Side-chain substitutions in an antibody Fv against ribose 5-phosphate isomerase

The target is a Clostridium protein annotated as ribose 5-phosphate isomerase, and the sequence used here may represent a single domain of it. The site is a largely helical surface with adjoining loops, where hydrophobic side chains lie among polar and charged ones.

Target sequence: MVKVDGMYKNDYVKVLSIICRYYGTNENQFYELLKNKEKKFLLLLILKNNNILDNYELINMLGIGSFKKMKSNIKTAEEKFLINSYFRKEYVELEENIKKQID

Starting Fv: VH: EVQLVQSGAEVKKPGASVKVSCKASGYSFEEYFMHWVRQAPGQGLEWIGYILPWYGITTYARKFQGRVTMTADTSTSTVYMELSSLRSEDTAVYYCARSEYLRAYALDYWGQGTLVTVSS VL: DVQVTQSPSSLSASVGDRVTITCRSSQSLLSFMGINLLSWYLHKPGKAPQLLIYEASKRASGVPDRFSGSGSGTDFTLTISSLQPEDFATYYCQQGYDKPYTFGQGTKVEIK

Residues are numbered sequentially along each chain, not by an antibody numbering scheme. Every structure and every binding outcome described here is a computational prediction, and none has been measured.

The target's helices supply K48, Y56, E57, I59, N60, M61, F67, M70, K71 and I74, while its loops supply N51, L53, D54, G65 and S66. In the starting design, heavy-chain CDR-H2 reaches from target D54 to the helix bearing F67 and I74, CDR-H3 lies by target L53, Y56 and I59, and light-chain CDR-L1 meets target E57 and M61. Each variant makes one substitution in the incumbent, the best design so far, and is compared with it.

1. Y to L at heavy-chain position 101 is predicted to bind far worse than the starting design. In CDR-H3, Y101 packs against target L53, I59, F67 and M70 and hydrogen-bonds to the backbone of L53. Leucine is hydrophobic but shorter, with neither ring nor hydroxyl, so it probably cannot fill both roles. The variant has no reliably predicted pose and is set aside.

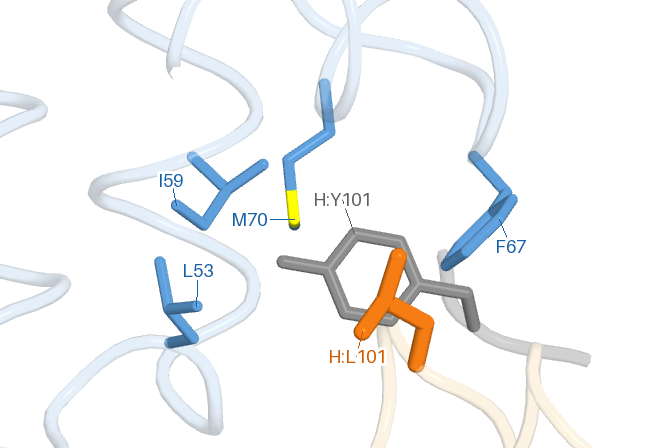
Y to L at heavy-chain position 101, with the old side chain in gray, the new one in orange, and target L53, I59, F67 and M70 in blue. Throughout, dashed lines are the polar contacts of just the one model drawn; the text counts only contacts that most of the models share.

2. Y to F at heavy-chain position 105 ranks about level with the incumbent. This CDR-H3 tyrosine rests against target Y56. Phenylalanine makes no persistent target contact, but heavy-chain L102 now meets Y56, which may offset the loss. Y105 stays.

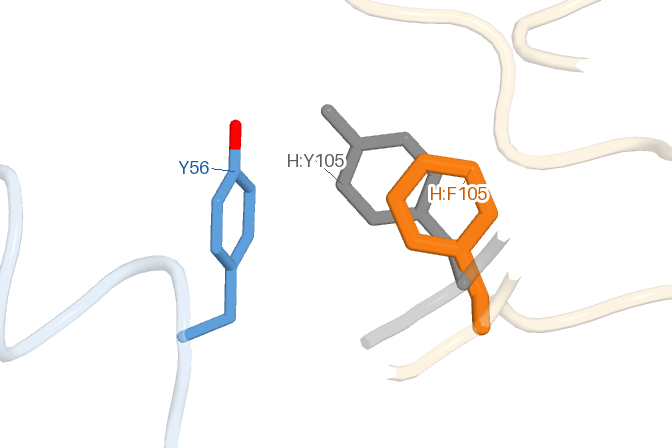
Y to F at heavy-chain position 105, beside target Y56.

3. Y to P at heavy-chain position 101 is expected to reduce affinity sharply. Proline cannot reproduce tyrosine's reach into the hydrophobic cluster or its hydrogen bond to target L53, and it may also distort the loop by restricting the backbone. The modelled complex is too uncertain to show new contacts, and the incumbent stands.

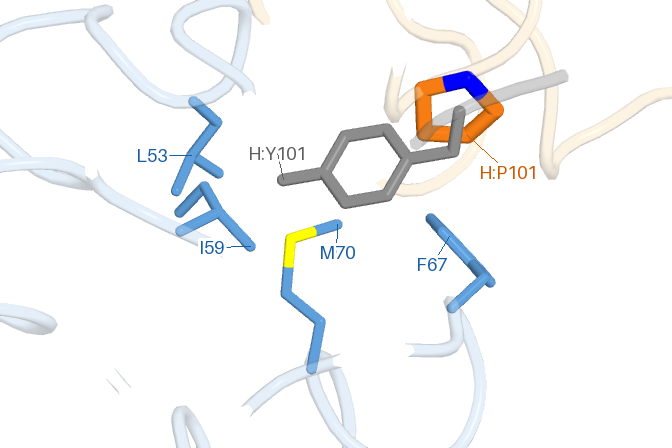
Y to P at heavy-chain position 101, with target L53, I59, F67 and M70.

4. K to H at light-chain position 99 leaves predicted binding essentially unchanged. The CDR-L3 lysine only grazes target D54, and histidine has no consistent contact. Although lysine and aspartate carry opposite charges, so marginal an encounter appears to contribute little. The substitution is not kept.

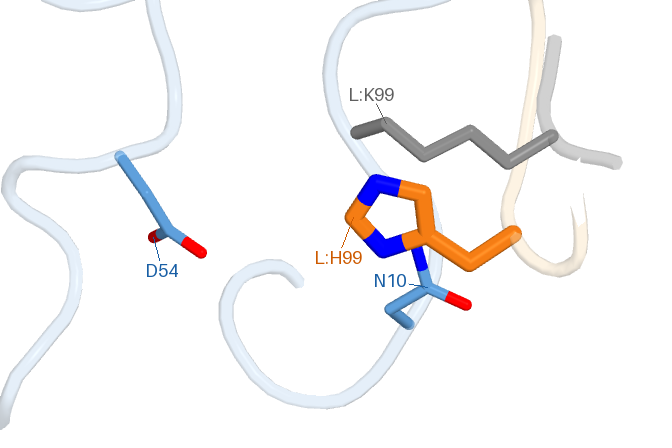
K to H at light-chain position 99, with target N10 and D54.

5. F to I at light-chain position 32 scores below the incumbent. In CDR-L1, F32 lies against target E57 and M61. A flat ring can cover methionine and the aliphatic stem of glutamate, and the smaller, branched isoleucine may do so less well. No dependable pose is available to check this, and F32 is retained.

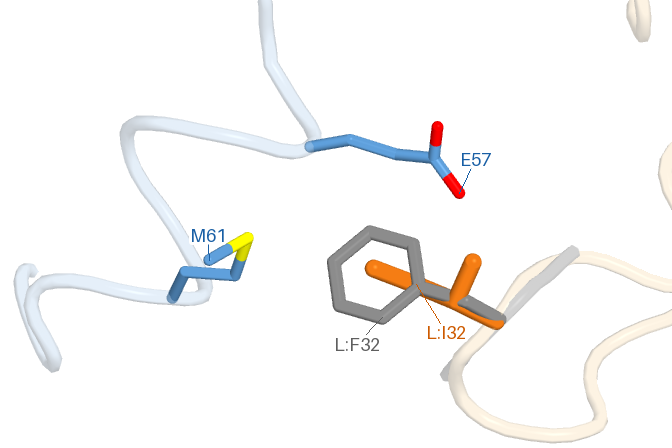
F to I at light-chain position 32, with the variant overlaid on the earlier design's pose beside target E57 and M61.

6. Y to S at heavy-chain position 101 ranks far lower than the incumbent and is dropped. Serine keeps a hydroxyl but holds it close to the main chain, with no ring to lie against target I59, F67 and M70. Its placement on the target is unresolved, but the result suggests that a hydroxyl alone is insufficient.

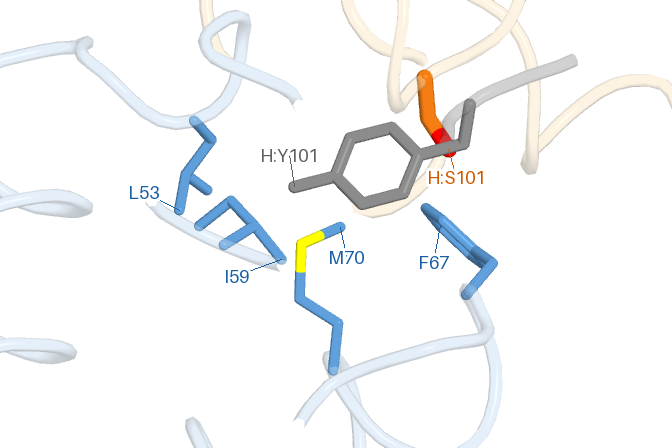
Y to S at heavy-chain position 101, shown with target L53, I59, F67 and M70.

7. W to F at heavy-chain position 54 is predicted to bind about as well as the incumbent. The CDR-H2 tryptophan spans target L53, F67, M70, K71 and I74, whereas phenylalanine reaches only F67 and K71. Other heavy-chain residues appear to compensate: L52 meets target F67, Y55 meets target I74, and E31 forms a salt bridge with target K71. Light-chain F32, meanwhile, loses target E57. With no net gain, W54 remains.

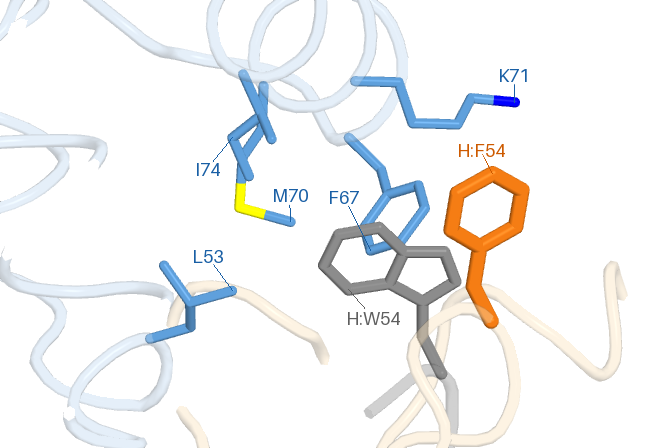
W to F at heavy-chain position 54, with target L53, F67, M70, K71 and I74.

8. Y to I at heavy-chain position 101 is expected to hurt binding severely. Like leucine, isoleucine offers the target's hydrophobic cluster an aliphatic group with no side-chain hydrogen bond for L53, and it likewise yields no trustworthy pose. Hydrophobicity alone seems inadequate here, and the incumbent is unchanged.

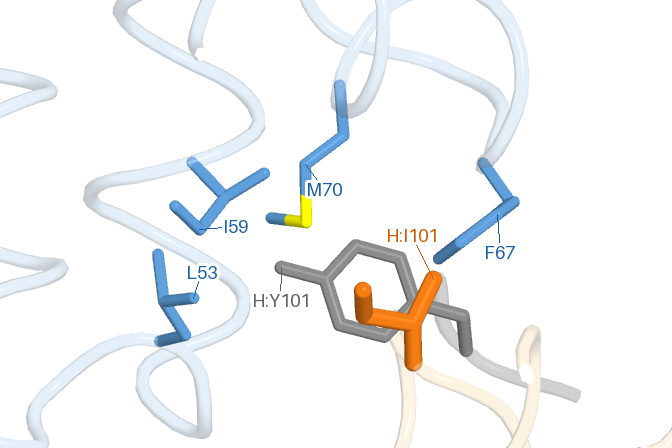
Y to I at heavy-chain position 101, alongside target L53, I59, F67 and M70.

9. Y to H at heavy-chain position 55 is predicted to bind worse. This CDR-H2 tyrosine leans on target K48, whose long aliphatic stem suits an aromatic neighbor. Histidine is smaller and more polar and may provide a poorer packing surface, although the variant's pose is too uncertain to confirm it. The substitution is discarded.

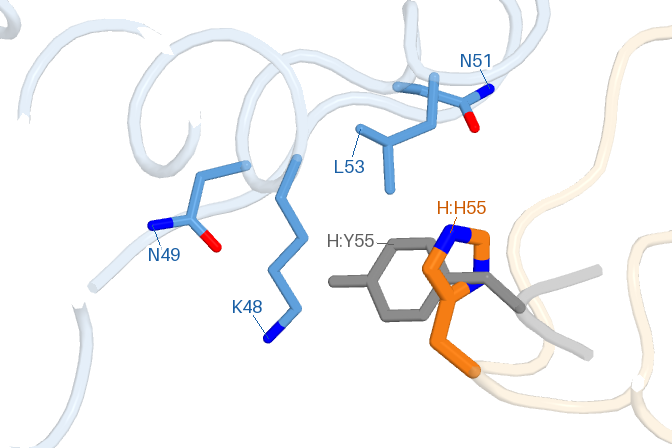
Y to H at heavy-chain position 55, with target K48, N49, N51 and L53.

10. Y to W at heavy-chain position 55 is expected to enhance affinity. Where tyrosine meets only target K48, tryptophan also reaches L53, F67, M70, K71 and I74. The pose shifts: heavy-chain E31 gains a salt bridge with target K71, while heavy-chain W54 and L102 lose target M70 and I59, respectively. The broad indole plausibly buries more of the hydrophobic patch, consistent with the order tryptophan, tyrosine, histidine at this position. This variant becomes the incumbent.

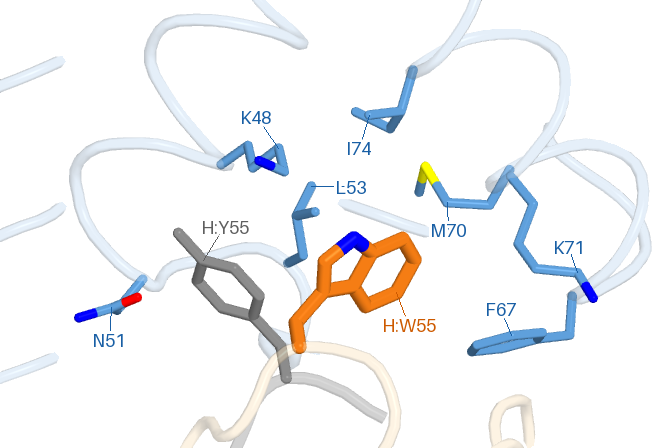
Y to W at heavy-chain position 55, with target K48, N51, L53, F67, M70, K71 and I74.

11. Y to V at heavy-chain position 101 scores far below the new incumbent. In the shifted pose, Y101 still hydrogen-bonds to the target's L53 backbone and contacts I59, F67 and M70. Valine is probably too short to replace that packing, and its side chain cannot form the bond. No well-defined complex emerges, and Y101 stays.

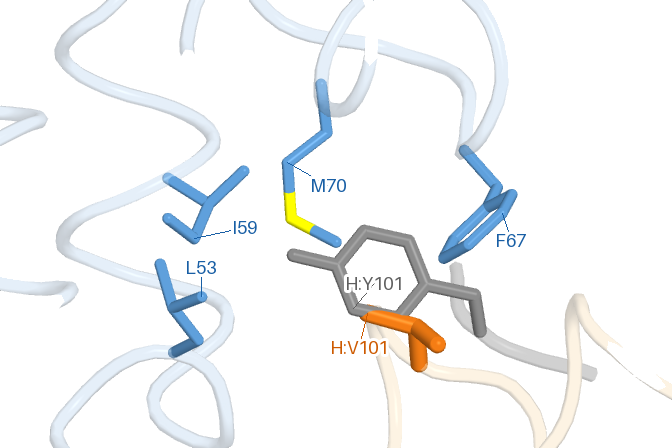
Y to V at heavy-chain position 101, with target L53, I59, F67 and M70.

12. Y to R at heavy-chain position 50 is expected to reduce affinity greatly. In CDR-H2, Y50 both packs against target D54 and hydrogen-bonds to it. Arginine keeps the packing and forms a salt bridge, but the Fv moves, and D54 loses its contact with heavy-chain I57 and its hydrogen bond with heavy-chain T59. Light-chain M33 gains a contact with target E57. The charge pair apparently does not repay the disturbance around the aspartate, so Y50 is kept.

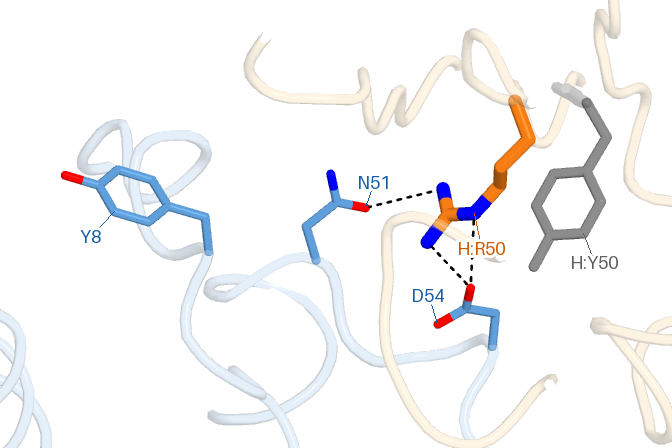
Y to R at heavy-chain position 50, with target Y8, N51 and D54.

13. L to G at heavy-chain position 102 ranks lower than the incumbent. The CDR-H3 leucine sits against target G65, whereas glycine merely brushes Y56 and I59. In an altered pose, heavy-chain Y101 loses its hydrogen bond to target L53, and heavy-chain I57 and T59 lose their hold on target D54. New contacts form between heavy-chain A104 and D54, and between light-chain S31 and M33 and target E57. Removing the side chain probably costs packing and loosens the loop, and the substitution is not adopted.

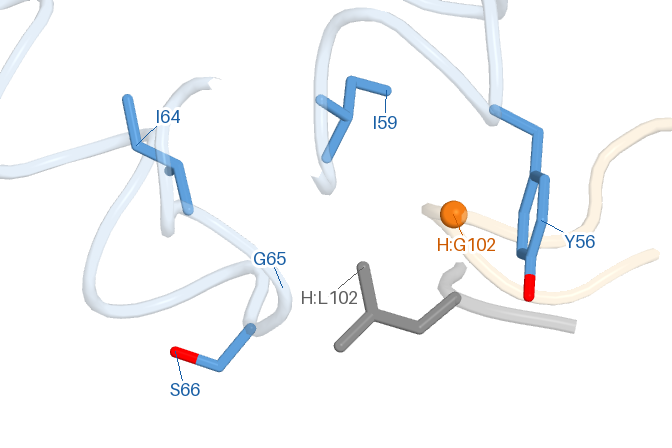
L to G at heavy-chain position 102, with target Y56, I59, I64, G65 and S66.

14. L to F at heavy-chain position 102 is predicted to bind better. Phenylalanine preserves the contact with target G65 and extends to I59, N60 and S66, although heavy-chain W55 loses target K71. Because glycine has no side chain, the target backbone around G65 is open to close approach, which may favor a flat ring. The order phenylalanine, leucine, glycine also fits a benefit from covering more surface. The new incumbent carries heavy-chain W55 and F102.

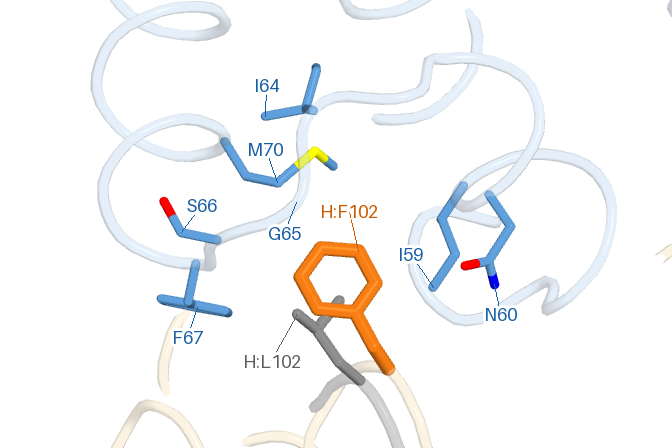
L to F at heavy-chain position 102, with target I59, N60, I64, G65, S66, F67 and M70.

15. Y to P at heavy-chain position 101, now next to F102, is expected to hurt binding. Proline retains only the contact with target F67, giving up L53, I59, M70 and the backbone hydrogen bond. The pose changes, and heavy-chain I57 and T59 disengage from target D54. Heavy-chain W55, T58 and F102 pick up target K71, N51 and Y56, respectively, but these gains seem unable to replace the tyrosine. The incumbent holds.

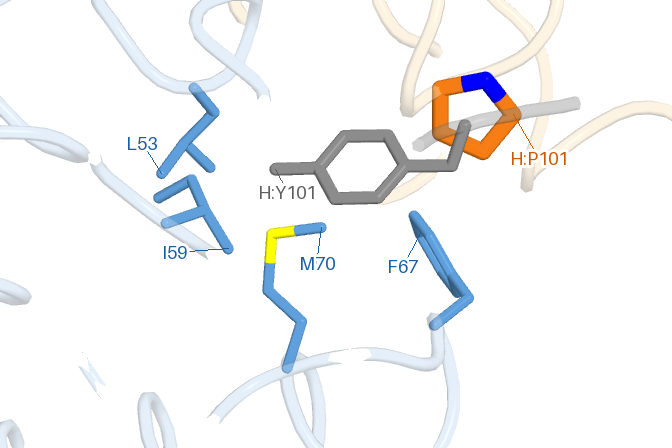
Y to P at heavy-chain position 101, shown with target L53, I59, F67 and M70.

16. T to R at heavy-chain position 59 scores above the incumbent. The CDR-H2 threonine hydrogen-bonds to target D54. Arginine makes a salt bridge with that residue and also hydrogen-bonds to the backbone of target N51. Unlike arginine at position 50, it does so without displacing the Fv or neighboring contacts, which may explain why the same charge pair helps here. R59 joins W55 and F102 in the incumbent's heavy chain.

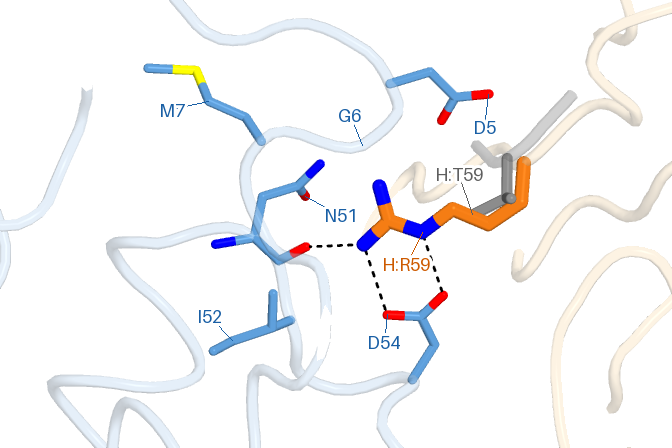
T to R at heavy-chain position 59, with target D5, G6, M7, N51, I52 and D54.

17. Y to W at heavy-chain position 101 is predicted to bind far worse. Tryptophan keeps the hydrogen bond to the target's L53 backbone and the contacts with I59, F67 and M70, while exchanging packing against L53 for S66. However, adjacent heavy-chain F102 loses its packing against target I59 and N60 and its backbone hydrogen bond to N60. The larger ring probably crowds its neighbor, at a cost that outweighs new contacts of heavy-chain W55 with target M70 and light-chain F32 with target M61. Y101 is retained.

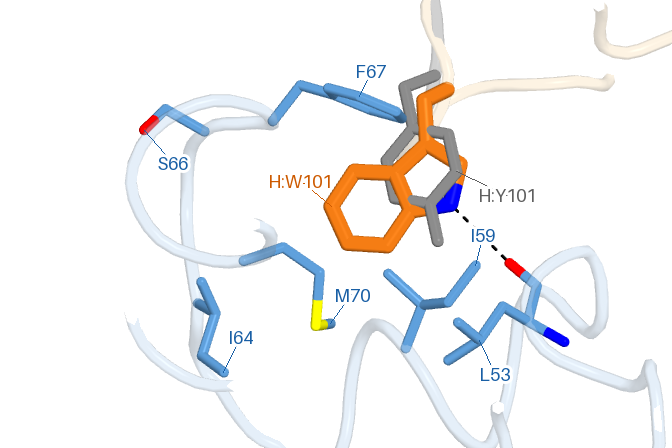
Y to W at heavy-chain position 101, with target L53, I59, I64, S66, F67 and M70.

The best design overall is variant 16, which combines three heavy-chain substitutions: Y to W at position 55, T to R at position 59 and L to F at position 102. It ranks far higher than the starting design, and its interface is predicted with confidence.

Final Fv: VH: EVQLVQSGAEVKKPGASVKVSCKASGYSFEEYFMHWVRQAPGQGLEWIGYILPWWGITRYARKFQGRVTMTADTSTSTVYMELSSLRSEDTAVYYCARSEYFRAYALDYWGQGTLVTVSS VL: DVQVTQSPSSLSASVGDRVTITCRSSQSLLSFMGINLLSWYLHKPGKAPQLLIYEASKRASGVPDRFSGSGSGTDFTLTISSLQPEDFATYYCQQGYDKPYTFGQGTKVEIK

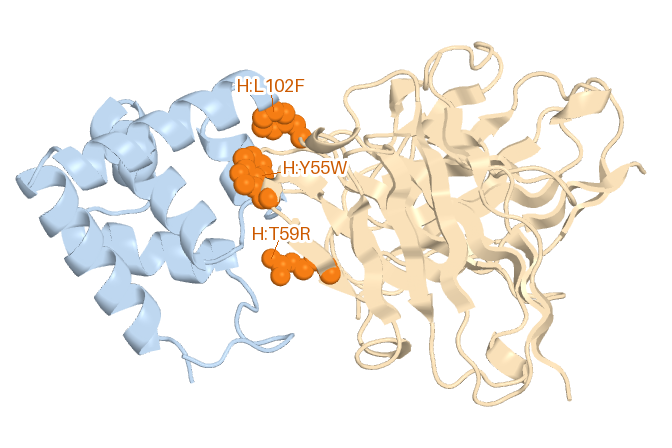
The whole final complex, with the target in pale blue, the binder in pale orange and the side chains that differ from the start as orange spheres.

Against this target, the predictions favor aromatic side chains fitted individually to the hydrophobic surface formed by L53, I59, F67, M70 and I74. Heavy-chain position 101 calls for tyrosine, which combines ring packing with a hydrogen bond to the target backbone and outranks every replacement tried. Heavy-chain position 55 does best with tryptophan, and position 102 with phenylalanine lying across target I59, N60, G65 and S66. Light-chain position 32 prefers phenylalanine to isoleucine. Heavy-chain positions 54 and 105 tolerate phenylalanine and light-chain position 99 tolerates histidine, at least in the starting design.

Around target D54, the predictions favor tyrosine at heavy-chain position 50 and arginine at position 59, with heavy-chain F33 and I57 packed alongside. The heavy-chain choices to avoid are arginine at 50, histidine at 55, glycine at 102, and aliphatic residues, serine, proline or tryptophan at 101. Added bulk or complementary charge is expected to help only where it fits with the contacts around it.